Designing a minibinder against a DUF86 domain-containing protein

This site on a DUF86 domain-containing protein mixes greasy and charged side chains on a mostly helical surface. A binder has to cover the leucines without burying the neighboring carboxylates and arginines unpaired. All structures and outcomes here are computed by a structure prediction model, and real binding may differ.

Target sequence: MSRDDAYLLDLLLMAKDAHEFTKNQTRESFLSDRKGQYAVIRCLEVIGEVSKRLSPETIRRFSSIEWSSMARMRDMLIHSYGKVDLDEIWDTVKEDIPHLIATLEPCIDEFERQ

Starting 68-residue binder: SIWRALERAVESDDPDDLRALYVMIRALLHDGDLSDDEYRELVRLYIRAFRRFGGDGFAVFWPFDEDD

The predicted pose of the binder on its target:
Amino acid sequence: MSRDDAYLLDLLLMAKDAHEFTKNQTRESFLSDRKGQYAVIRCLEVIGEVSKRLSPETIRRFSSIEWSSMARMRDMLIHSYGKVDLDEIWDTVKEDIPHLIATLEPCIDEFERQ
Amino acid sequence: SIWRALERAVESDDPDDLRALYVMIRALLHDGDLSDDEYRELVRLYIRAFRRFGGDGFAVFWPFDEDD
């Protein structure tokens, strides 16, 4: 039996944080906000790491989520040695994170029920 | 016991207690040696905490001061 619901809660929380950190910013203001950049990068690293740990059953259930893209983003962040593509990070947060939230947030009641 | 501490923290109005709660929950979920029953109870506590904040996750995990 998979214990993926805790991982999915972590993903949802990190996605909501990434959204919260950027919701009142423009691309330009984000590119100048070092603290916001570090916070968002941490969120994406956790999302990508957890995505690699999900069972095949969970991947199949949530097949609308691009799990391999999340894992690749984390790998790119690690291999950059602090030289990250901030435009790509901004695009990920604005283009991909909303779908992650919309897909997982409705599942919270189910996770509570067991 | 840690379970009583967790249950009290979930109901606390003190932001420091809520921050500590999330740290403890995540540590137990990912590094703890939990029985299936303990795991389910911890997930319920995690959801209760999550709902209480209503999406204020930034404040819970990282009480970020504006001192740059």
């Amino acid at each position: 039996m998979s214990r993926d619901d805790a991982y999915l809660l972590d993903l949802l929380l990190m996605a909501k944080d990434a959204h919260e950190f950027t919701k009142n910013q423009t691309r330009e203001s984000f590119l100048s906000d070092r603290k916001g950049q570090y916070a968002v990068i941490r969120c994406l690293e956790v999302i990508g790491e957890v995505s690699k740990r999900l069972s095949p059953e969970t991947i199949r259930r949530f097949s609308s989520i691009e799990w391999s893209s999340m894992a690749r983003m984390r790998d790119m962040l690690i291999h950059s040695y602090g030289k990250v593509d901030l435009d790509e990070i901004w695009d990920t947060v604005k283009e991909d994170i909303p779908h992650l939230i919309a897909t997982l947030e409705p599942c919270i009641d189910e996770f509570e029920r067991q | 016991s840690i379970w009583r501490a967790l249950e009290r923290a979930v109901e606390s109005d003190d932001p420091d207690d809520l921050r500590a709660l999330y740290v403890m929950i995540r540590a137990l979920l990912h590094d703890g040696d939990l029985s299936d029953d303990e795991y389910r109870e911890l997930v319920r506590l995690y959801i209760r905490a999550f709902r209480r904040f209503g999406g204020d996750g930034f404040a819970v995990f990282w009480p970020f001061d504006e001192d740059d």

Mutations are always in the binder. Each variant is made from, and compared with, the current lead, which is initially the starting design.

1. L29E/Y39F scores far below the current lead, and the model cannot place it reliably. In the lead, binder L29 rests on target A6, while binder Y39 hydrogen-bonds to target D5 and the backbone of R3 and A6. Either a charge beside that alanine or the missing hydroxyl could be responsible.

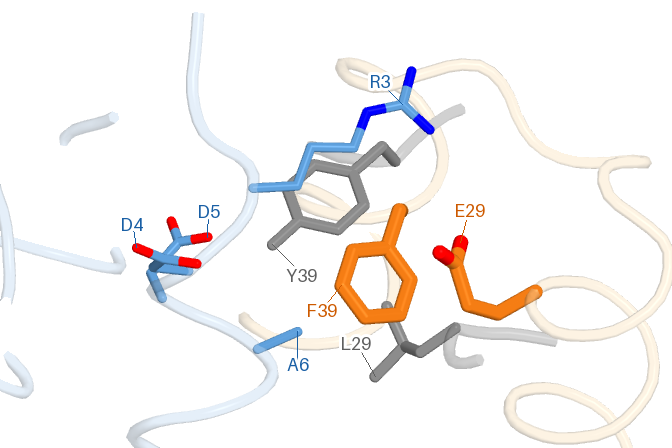
L29E/Y39F laid onto the earlier design's pose near target R3, D5 and A6, with old side chains gray, new ones orange and target residues blue. Throughout, dashed lines are the polar contacts of just the one model drawn; the discussion ignores those that don't recur across predictions.

2. F50W/R51H/F64R scores below the lead. In helix 3, the larger W50 reaches target E105 but gives up L13, which F50 covered. H51 keeps only a hydrogen bond to target D109, where arginine formed salt bridges with D109 and E112. Loop position 64 makes no lasting contact either way, and binder H30 loses target Y7 and D10.

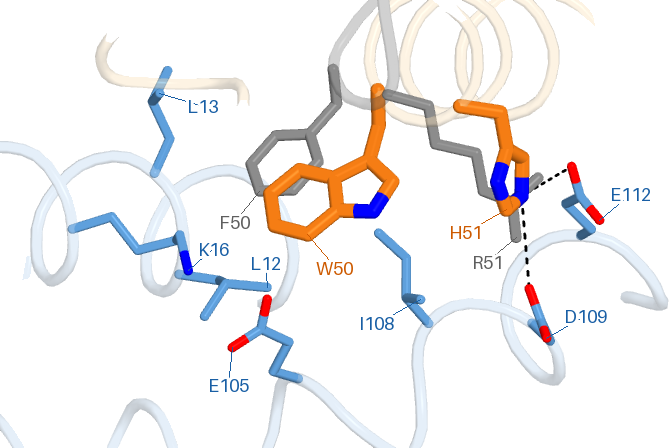
F50W/R51H near target L13, E105, D109 and E112.

3. R51Y/F64Y falls far below the lead, with no dependable pose. Tyrosine cannot replace the salt bridges from binder R51 to target D109 and E112. Since F64 had no stable contact, the lost charge is the likelier cause, though it is not tested alone.

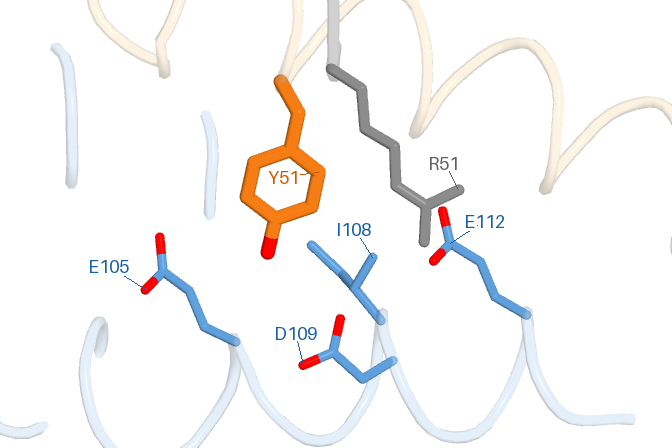
R51Y near target D109 and E112.

4. F50K/R51Q/G57S also lands far below, and its placement is uncertain. Lysine brings a charge to the position that covered target L12, L13 and I108, next to the target's own K16. Glutamine removes the charge at binder position 51, while G57 only grazed target D17. Charge seems misplaced at 50 and missed at 51.

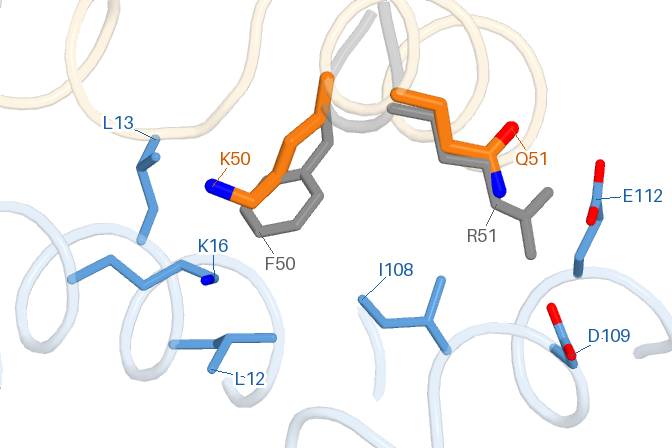
F50K/R51Q laid onto the earlier design's pose near target L13, K16, D109 and E112.

5. L34E/R40Q/G57L scores far below the lead and yields no trustworthy complex. Binder L34 bonded to target R3 through its backbone, and binder R40 paired with target D5 while touching F111 and Q114. Adding an acid and removing a base near the target's D4 and D5 may be unfavorable, and L57 could also alter its loop.

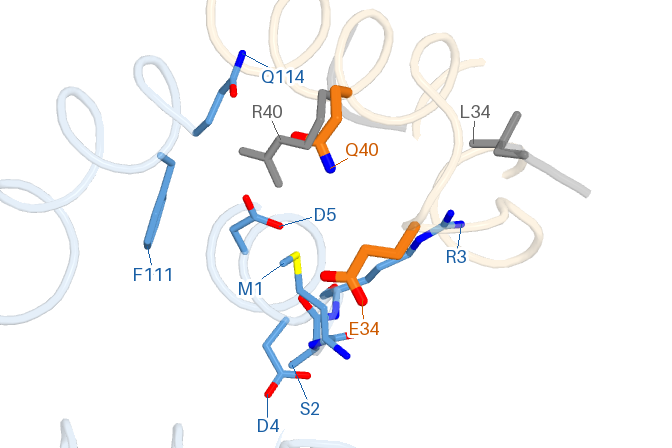
L34E/R40Q laid onto the earlier design's pose near target R3, D5, F111 and Q114.

6. H30M scores above the lead and replaces it. This helix 2 histidine lay against target Y7 and hydrogen-bonded to D10. Methionine keeps Y7 and extends to target R53, while binder Y22 picks up a hydrogen bond to D10 and contact with M14. A flexible, nonpolar chain apparently suits this spot, with other residues satisfying the aspartate.

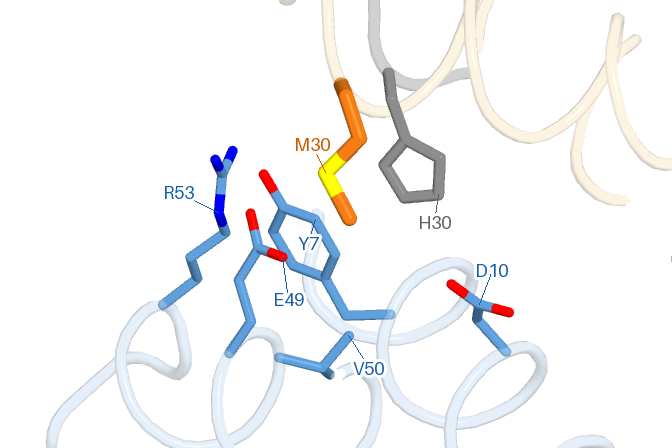
H30M near target Y7, D10 and R53.

7. W62P/D65Y comes in below the lead. Binder W62 lay against target F21, whereas proline only brushes R42. Y65 finds target Y7, E49 and R53, where aspartate had no lasting partner, but binder Y22 loses D10 and M14. Losing the tryptophan, or stiffening the loop with proline, may outweigh the new contacts.

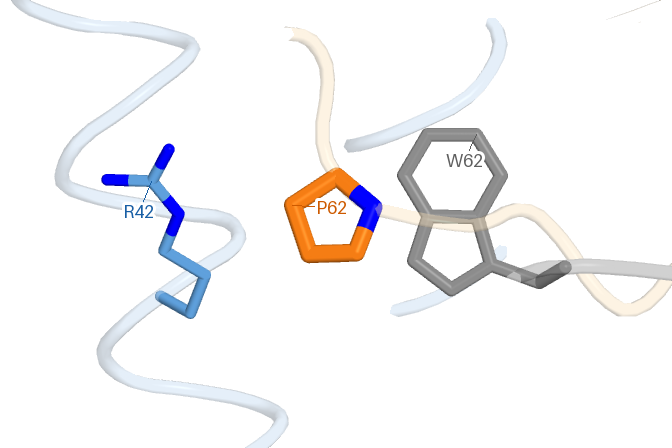
W62P near target R42, with the old binder laid onto the new pose.

8. I47A/F50L/D65Y scores above the lead, and all three mutations carry forward. The pose shifts: A47 still meets target I108, F111 and E112, and L50 covers L9, L13 and I108. Smaller side chains may let helix 3 settle differently, as binder V43 gains target F111 and binder R44 and R48 gain E112. Y65 now spreads over target Y7, V46, E49, V50 and R53 and hydrogen-bonds to D10. The credit belongs to the combination.

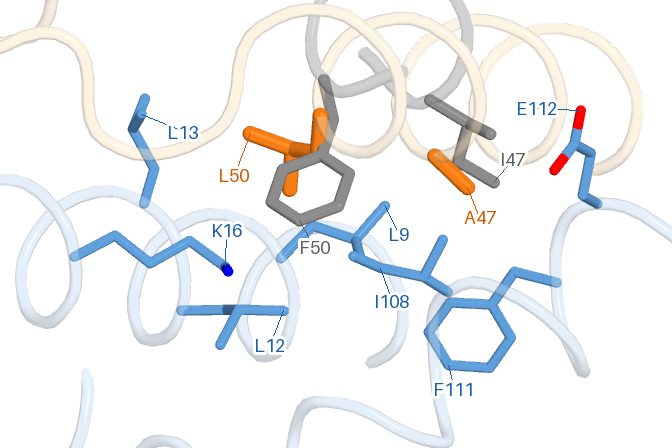
I47A/F50L near target L9, L13, I108 and F111.

9. S35T/Y46R/F58A drops far below the lead. In helix 3, Y46 lay against target L9 and D10 and hydrogen-bonded to D10. Arginine keeps L9 and forms a salt bridge with D10, yet binder L29 and Y39 lose their packing on target A6. Positions 35 and 58 had only glancing contacts, so the missing ring at 46 is a reasonable suspect.

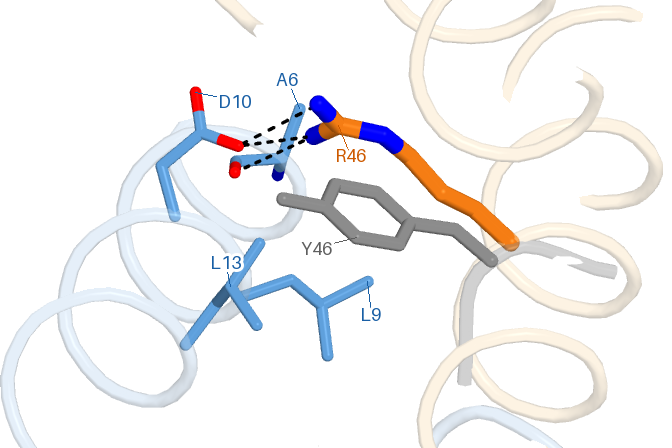
Y46R near target A6, L9 and D10.

10. Y39Q/W62Y/Y65W scores far below the lead. Q39 touches only target S2, giving up tyrosine's hydrogen bonds to the backbone of R3, D5 and A6. Y62 gains packing on target M14, R42 and C43, but W65 loses Y7, R53 and the bond to D10. Binder L34 and D36 also release target R3. Both original tyrosines probably matter for combining a ring with a hydroxyl.

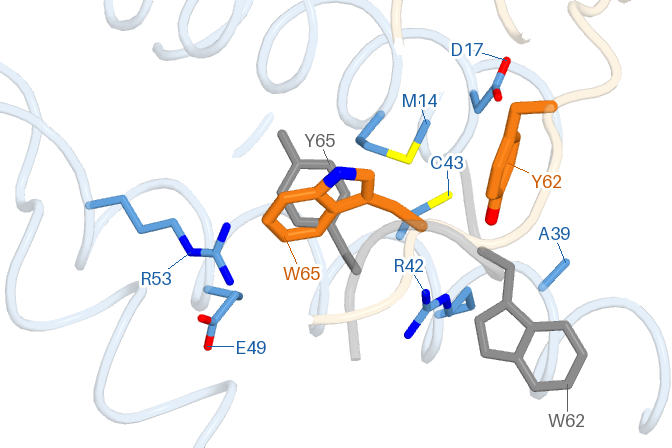
W62Y/Y65W near target M14, R42, E49 and R53.

11. R40M/Y46T ends up far below the lead. M40 touches target Q114 just as arginine did. The short T46 meets target L9 and L13 but no longer reaches D10, and in the shifted pose binder A47 loses target I108 and binder R48 loses E112. This again suggests that position 46 helps seat the helix.

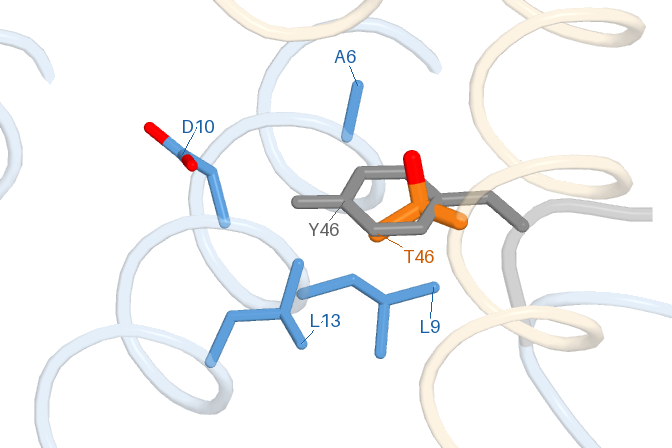
Y46T near target L9, D10 and L13.

12. D36G/Y46N/A59R also scores far below. Glycine removes the salt bridge from binder D36 to target R3, N46 only skims target L9, and R59 finds no stable partner. Binder Y22 gains target L9 and D10, but binder Y39 loses bonds to R3 and D5. A small polar residue seems a poor substitute for the ring, though glycine may also loosen helix 3.

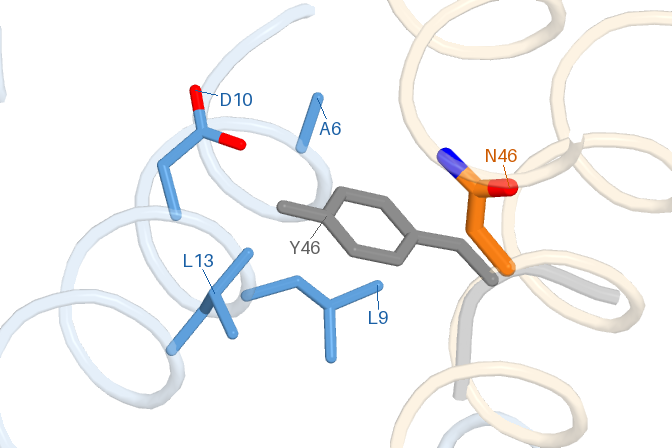
Y46N near target L9 and D10.

13. R44D/Y46F/F61L scores about level with the lead, which stays. F46 lies against target A6, L9 and D10, and binder Y22 gains a hydrogen bond to D10 as the pose shifts. D44 puts a like charge near target E112, position 61 remains peripheral, and several bonds to target R3 disappear. That all this is tolerated suggests the ring at 46 matters more than its hydroxyl.

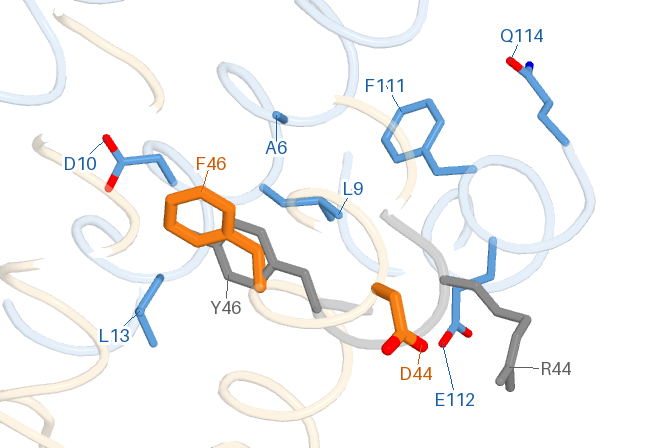
R44D/Y46F near target A6, L9, D10 and E112.

14. R26Q/L34F scores below the lead. In helix 2, glutamine reduces the salt bridge with target D10 to a neutral hydrogen bond. F34 loses leucine's backbone bond to target R3, and the salt bridge from binder D36 to R3 goes too. Weaker charge pairing or a disturbed loop could each contribute.

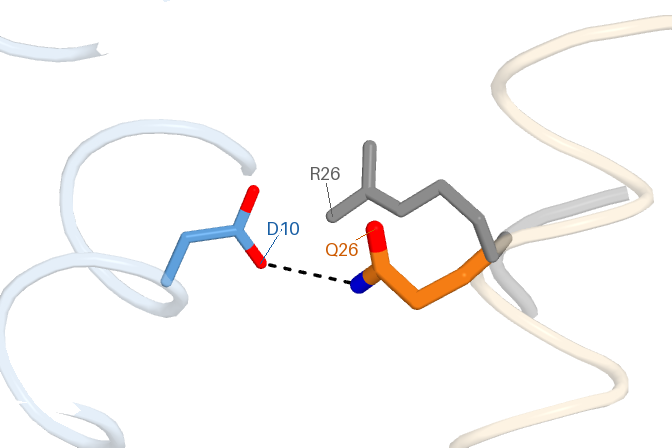
R26Q near target D10.

15. L34E/R40T/Y46I sits far below the lead. E34 and T40 make only slight contact with target R3 and Q114, respectively. I46 covers target A6, L9 and L13 but leaves D10, and the shifted pose separates binder A47 from target I108. Hydrophobicity alone does not appear to replace a flat ring at 46, although the other mutations confound the comparison.

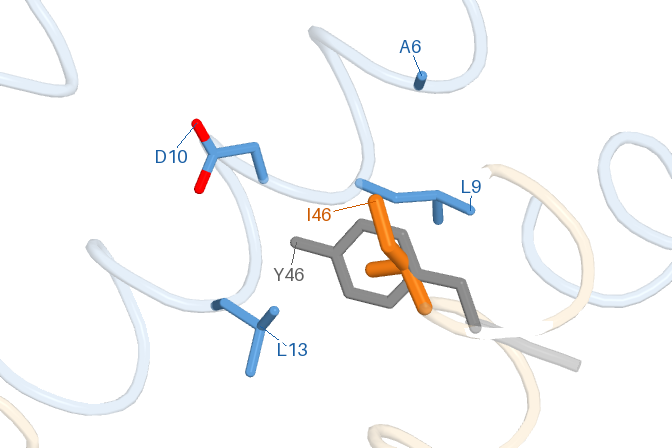
Y46I near target A6, L9 and L13.

16. L50H/D68Q scores above the lead and takes its place. H50 keeps leucine's contacts with target L9, L13 and I108, adds L12, and hydrogen-bonds to the backbone of L9. A compact ring with a polar nitrogen plausibly serves both needs here. Binder R51 trades target E112 for E105, despite approaching the like-charged K16. Q68 only grazes target E49 and R53, but its share of the gain cannot be separated.

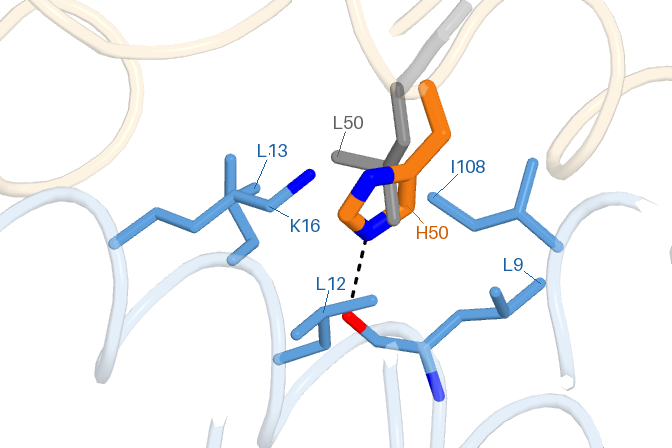
L50H near target L9, L12, L13 and I108.

17. L34V/R48Q/A59G scores below the lead. V34 preserves the backbone bond to target R3. Q48 still touches target E112 but loses the salt bridge, and G59 gives up alanine's contact with target L13. Binder R51 swings from E105 back to E112. The lost charge and methyl group are both plausible causes.

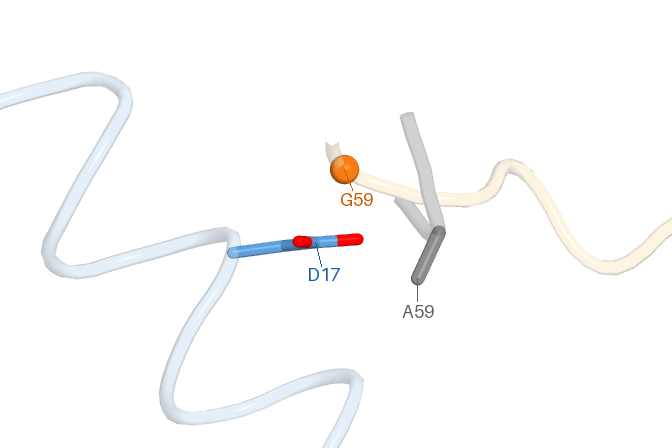
A59G near target D17, with the old binder laid onto the new pose.

The best design overall is variant 16, carrying H30M/I47A/F50H/D65Y/D68Q relative to the start. It scores far above the starting design, and its interface is predicted with confidence.

Final sequence: SIWRALERAVESDDPDDLRALYVMIRALLMDGDLSDDEYRELVRLYARAHRRFGGDGFAVFWPFYEDQ

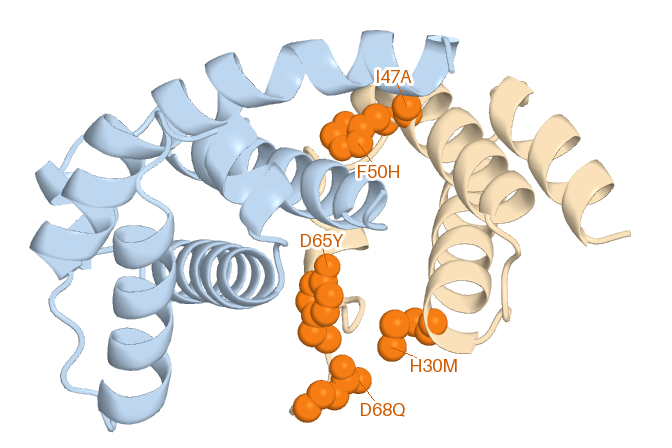
The whole final complex, with the target pale blue, the binder pale orange and side chains that differ from the start as orange spheres.

The predictions favor a binder whose helix 3 covers the target's L9, L13, I108 and F111. Position 46 prefers an aromatic ring, tyrosine or phenylalanine, beside target L9 and D10. Alanine at 47 and histidine or leucine at 50 fit the better designs. Around this core, the predictions favor Y39 against the target's N-terminal backbone, M30 near target Y7, and Y65 across target Y7, V46 and V50, with W62 retained. They also favor complementary charges: binder R26 for target D10, D36 for R3, R48 for E112, and R51 for E105 and D109.

The changes to avoid are a nonaromatic residue at 46, lysine or tryptophan at 50, loss of the charge at 51, and replacement of L34, Y39 or R40. Each appears only in lower-scoring variants, but always alongside other mutations, so these preferences remain inferences.